# Replacements in a minibinder against a thioesterase-like protein

The target was the fluoroacetyl-CoA-specific thioesterase-like domain-containing protein from Actinomycetes.

Target sequence: MKETLTTGLTHQMTYIVPANRTVPHLLPEAAEFETMPDVLATGYMVGIIEWACMELLRPHLDDGEISLGTHVNFSHAAPTVPGSTVTIDVEVTEINRRAVTFNITAADEFATISTGTHQRGVVNREKFVSRLPEAPKEN

Starting binder sequence: SKRALERLLMLLTPLGAEVLWADFEDFVKEKGEEELTKELLREFIKEQYEIEDEELLDFIVERLWKYFENPSPESEKALPEVAEKVREEIARQ

All structures and binding outcomes described here came from modelling rather than measurement.

## Trial 1: R3Q

R3, in the binder's first helix, formed a salt bridge with target E94. For the R3Q variant, predicted binding improved. The glutamine made no lasting contact, but binder R7 gained a hydrogen bond to target N96. The original bridge was evidently dispensable, perhaps because exposed ion pairs barely repay the cost of shedding water. This variant became the parent.

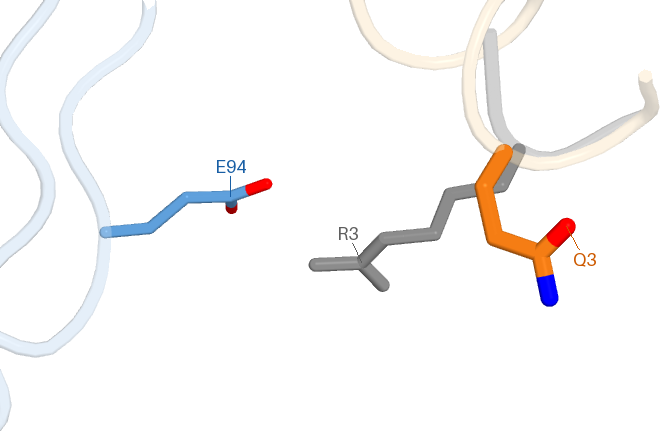
R3Q beside target E94, with the old side chain in gray, the new one in orange and target residues in blue. In every panel, a dashed line is a polar contact in that particular model; only those that persist from model to model count as bonds in the text.

## Trial 2: A22D

A22, in the binder's second helix, rested against R98 in a target loop. Computed binding for A22D was far weaker than for the parent. The aspartate still touched R98 and paired with target R131, while binder Q48 lost its hydrogen bond to target R97. The new salt bridge may have been outweighed by crowding a carboxylate into a spot suited to a methyl group.

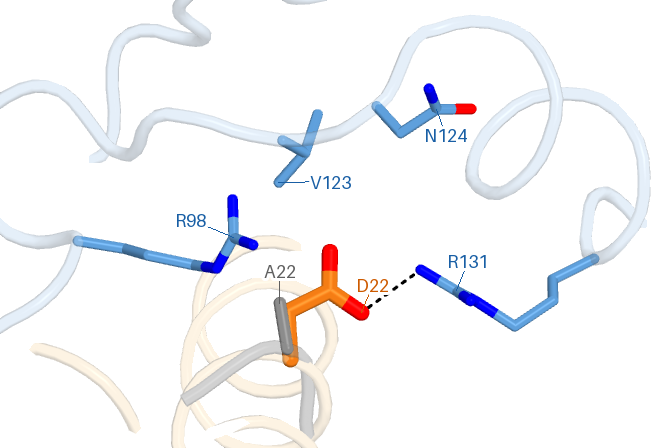
A22D with target R98, V123, N124 and R131.

## Trial 3: E18D and A22G

Binder E18 lay against target F128 and R131, forming a salt bridge with the latter, and binder A22 touched target R98. With both replaced, predicted affinity fell sharply. D18 kept the bridge and the F128 contact but no longer packed on R131, and G22 offered R98 a backbone hydrogen bond. Binder R7 lost its hydrogen bond to target N96, and binder Q48 its packing on target R97. Both replacements remove carbon and are poorer helix formers, so either could have been responsible.

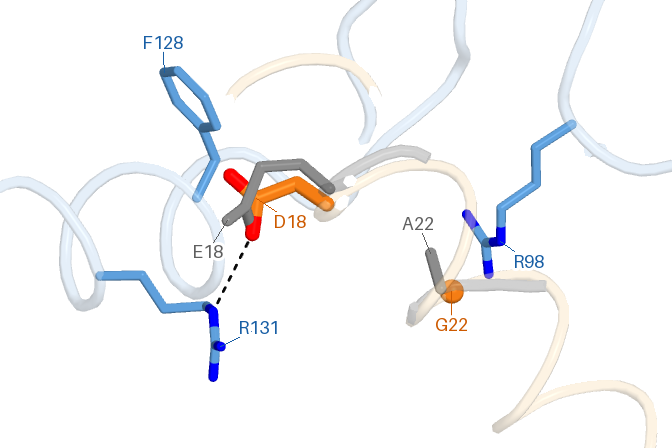
E18D and A22G with target R98, F128 and R131.

## Trial 4: E30R

E30, further along the binder's second helix, paired with target R97. Reversing its charge was predicted to weaken binding greatly. R30 put a positive charge close to R97, and binder F44 and Q48 both lost hold of that arginine. Repulsion probably disturbed a side chain on which several contacts depended.

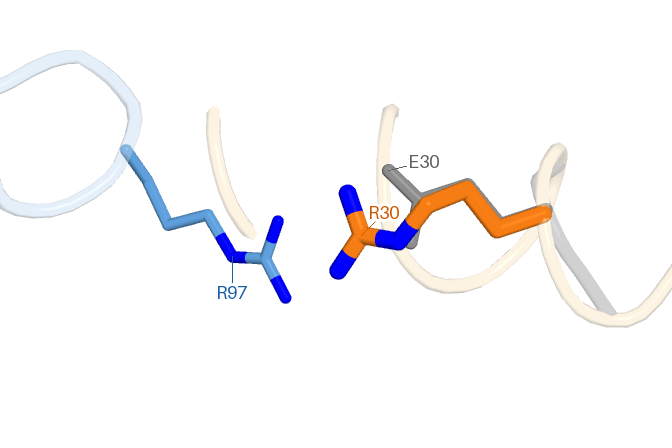
E30R with target R97.

## Trial 5: R7V and D26N

Binder R7 packed against target N96 and hydrogen-bonded to it, while binder D26 formed a salt bridge with target R98. The pair of replacements amounted to a major downgrade in modelled binding. No reliable bound arrangement emerged, so I could not read new contacts. Valine lacks arginine's reach and asparagine lacks aspartate's charge, but their effects could not be separated.

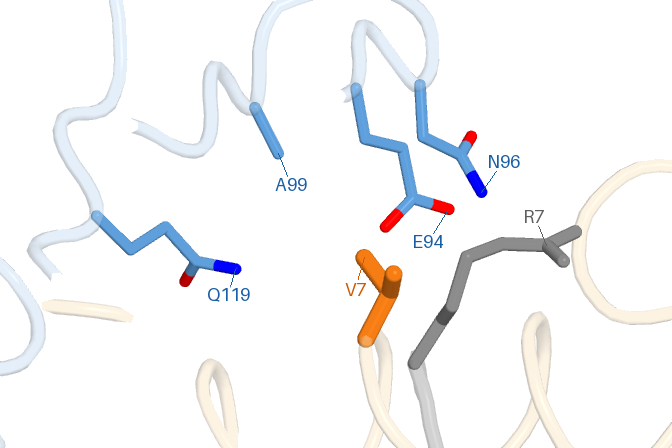
R7V with target E94, N96, A99 and Q119.

## Trial 6: A22G and D26V

Binder A22 and D26 both met target R98, one by packing and the other by charge. For this variant, predicted binding deteriorated severely, and the binder's placement was uncertain. Removing both a methyl group and a carboxylate plausibly left R98 poorly held, though the glycine may also have loosened the helix.

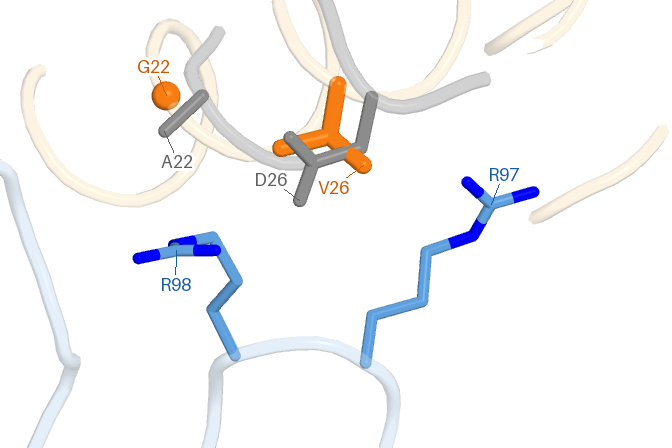
D26V and A22G with target R97 and R98.

## Trial 7: V19R and F44D

Binder V19 sat against target R98 and G121, and F44, in the binder's third helix, packed on target R97. Modelled binding strength was far below the parent's, and the docking was too uncertain to interpret. An arginine beside R98 could bring crowding and repulsion, while losing the phenylalanine ring could unsettle the binder's own packing. Either might have sufficed.

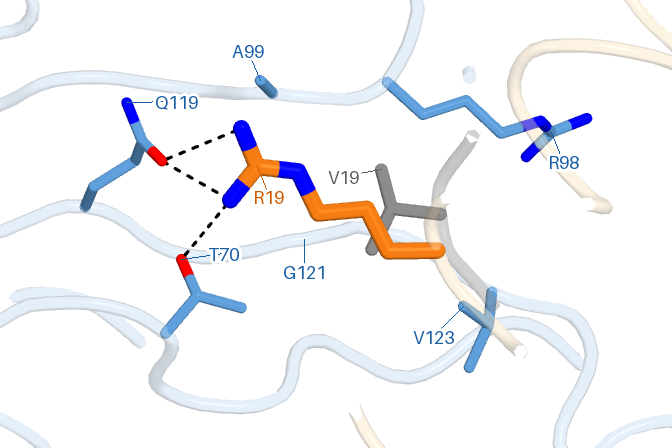
V19R with target T70, R98, A99, Q119, G121 and V123.

## Trial 8: A22Q

This replacement put a longer, neutral side chain where binder A22 met target R98. With A22Q, computed affinity dropped steeply, and no convincing complex formed. Since aspartate had also fared badly here, limited room seemed a likelier explanation than charge alone.

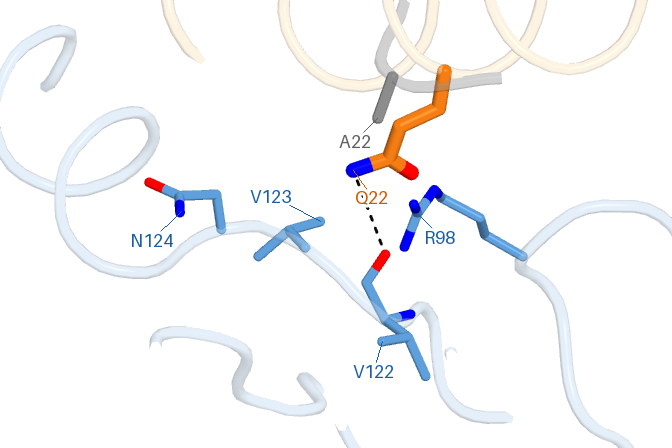
A22Q with target R98, V122, V123 and N124.

## Trial 9: L11F

L11, in the binder's first helix, only grazed target Q119. L11F was predicted to weaken binding considerably. The ring packed on target A99, and binder W21 made contact with target R131, but binder R7 and M10 came away from target N96 and H71, respectively. I suspect the extra bulk displaced the first helix from the target's strands.

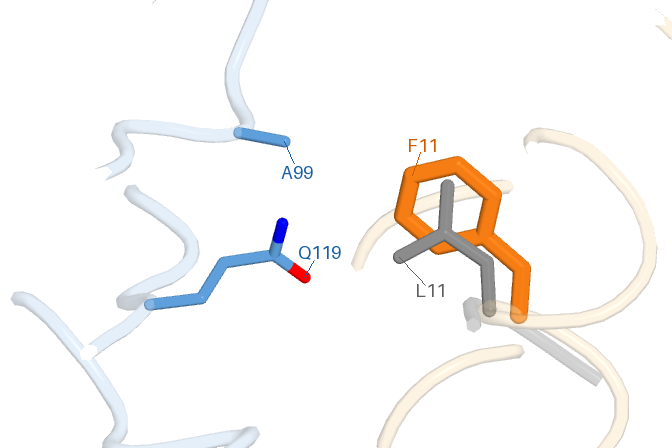
L11F with target A99 and Q119.

## Trial 10: M10P

M10, in the same binder helix, packed against H71 on a target strand. Proline there was a downgrade in predicted binding. P10 lost that contact and only brushed target Q119. It lacks methionine's reach and cannot donate a helical backbone hydrogen bond, and both shortcomings probably mattered.

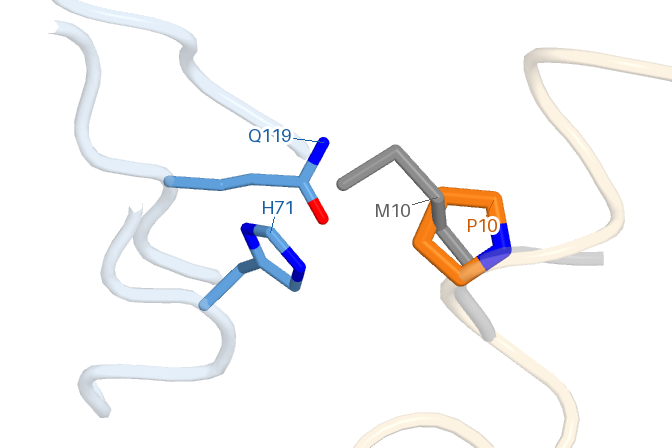
M10P with target H71 and Q119.

## Trial 11: R7F and F27I

Binder R7 held target N96 through packing and a hydrogen bond, while binder F27 made only glancing contact with target R97. For the double variant, computed binding worsened greatly. F7 lay against target E94 and I27 against R97. Binder F44 left R97, and binder Q48 switched its hydrogen bond from R97 to N96. Losing a polar group at position 7 or repacking around R97 could each explain the result.

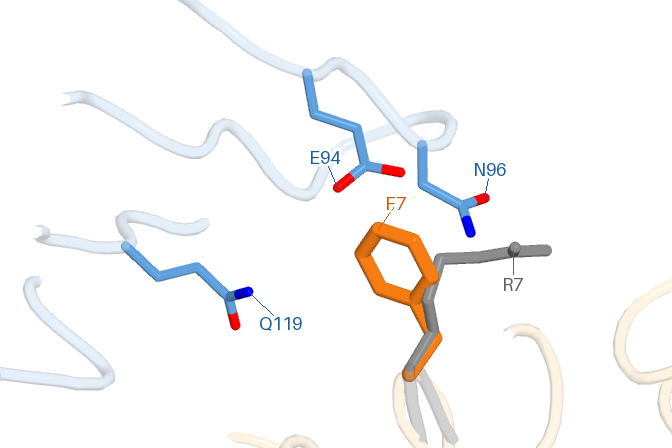
R7F with target E94, N96 and Q119.

## Trial 12: D23S

D23, in the binder's second helix, packed on target R97 and R98 and hydrogen-bonded to the R98 backbone. Predicted binding for D23S was stronger than for the parent. Serine kept that hydrogen bond and the R97 contact, while binder V19 gained packing on target A99 and binder F27 on R97. Binder R7 traded its hydrogen bond to target N96 for a salt bridge with target E94. A small hydroxyl probably satisfied the backbone without burying a charge, letting its neighbors settle closer. This variant became the parent.

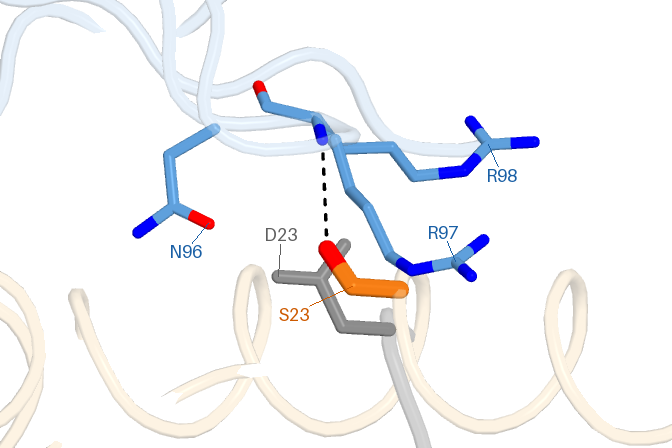
D23S with target N96, R97 and R98.

## Trial 13: L15P and E18N

Binder L15 packed on target T70 and F128, and binder E18 touched F128 and paired with target R131. With both replacements, modelled affinity fell a long way. P15 merely skimmed target L68, and N18 kept only the F128 contact. Binder R7 lost its bridge to target E94, and binder Q48 a hydrogen bond to target N96. Lost hydrophobic packing, a strained helix and the missing charge were all plausible causes.

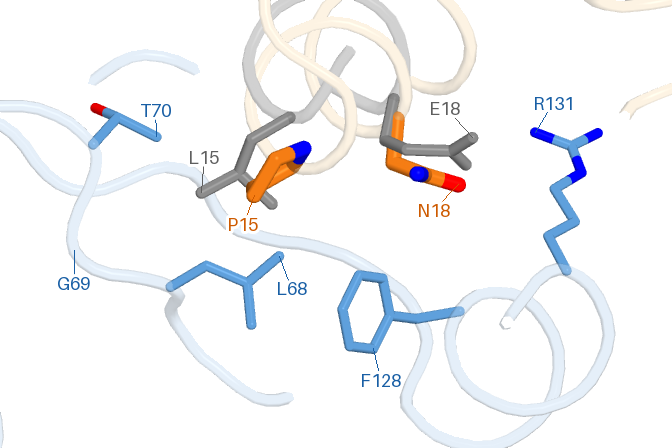
E18N and L15P with target L68, G69, T70, F128 and R131.

## Trial 14: W21L and F68M

In this parent, binder W21 had no persistent target contact, and F68, in the binder's fourth helix, scarcely reached target R131. Together the replacements were predicted to strengthen binding. L21 packed on R131, the M68 backbone hydrogen-bonded to it, and binder P71 closed in on it too. Trimming two aromatic side chains may have made room for the arginine, although neither was tested alone. Both were carried into the new parent.

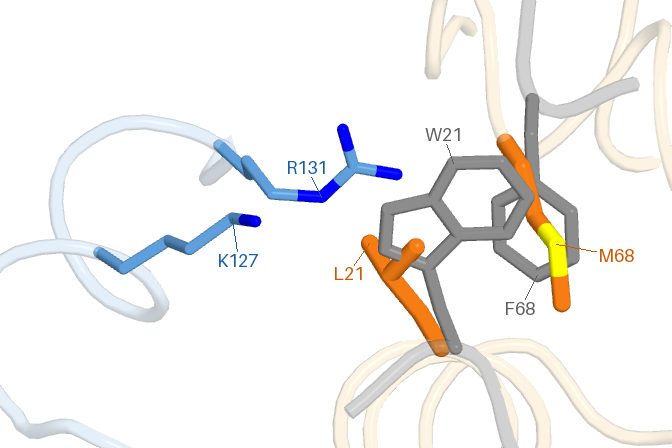
W21L and F68M with target K127 and R131.

## Trial 15: E25D

E25, in the binder's second helix, formed a salt bridge with K127 on a target helix. Shortening it was roughly neutral for predicted binding. D25 kept the bridge, though binder K29 now lay near the similarly charged K127. A flexible lysine could presumably reach either acid. The parent was retained.

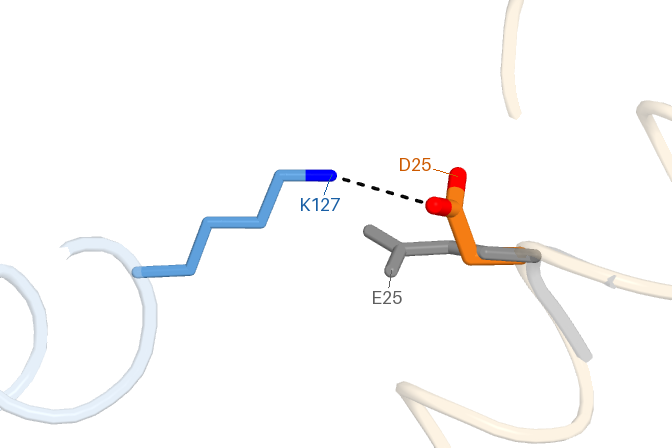
E25D with target K127.

## Trial 16: R7K and F27Y

Binder R7 packed on target E94 and N96 and formed a salt bridge with E94, while binder F27 lay against target R97. For this variant, computed binding stayed about the same. K7 preserved both interactions with E94 but not the N96 contact, and Y27 still packed on R97. Keeping a long cation and an aromatic ring apparently sufficed. The parent again stayed in place.

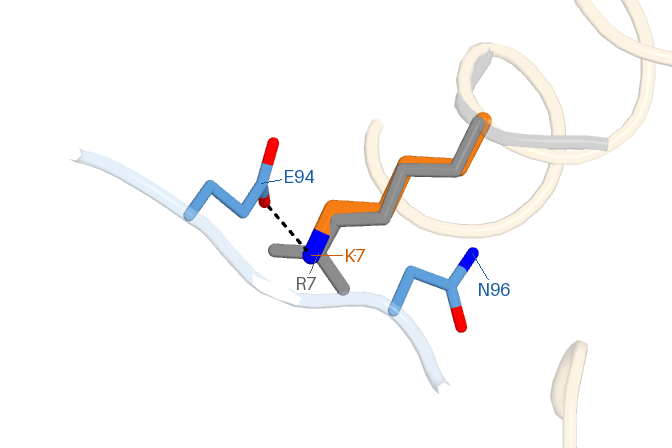
R7K with target E94 and N96.

## The final design

The best design came from trial 14 and carried R3Q, W21L, D23S and F68M. It was predicted to bind far better than the starting binder, with a confidently modelled interface.

Final binder sequence: SKQALERLLMLLTPLGAEVLLASFEDFVKEKGEEELTKELLREFIKEQYEIEDEELLDFIVERLWKYMENPSPESEKALPEVAEKVREEIARQ

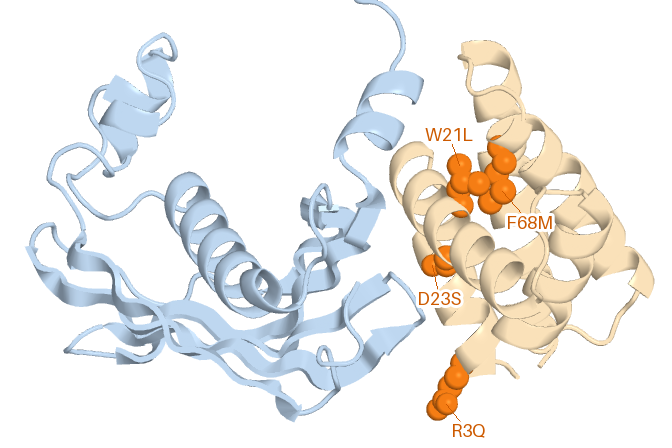
The final complex, with the target in pale blue, the binder in pale orange and side chains that differ from the start as orange spheres.

## What the target wanted

The predictions favored a binder that enclosed the target's loop arginines, R97 and R98. That meant acids at binder positions 26 and 30, alanine at 22, serine at 23 to meet the backbone, and packing from V19, F27, F44 and Q48. Target K127 accepted either acid at binder position 25, while target R131 was best served by binder E18 with L21, M68 and P71 around it.

Along the target's strands, the models favored binder M10, L11 and L15 for hydrophobic contact, with L15 also reaching target F128. A long cation at binder position 7 suited target E94, binder Q48 and Y49 hydrogen-bonded to target N96, and position 3 needed no salt bridge.

The predictions argued against extra bulk at binder positions 11 and 22, a positive charge at 30, and proline in the contacting helices. Evidence at positions 7, 15, 18, 19, 21, 26, 27, 44 and 68 came only from paired replacements, so those preferences were less certain.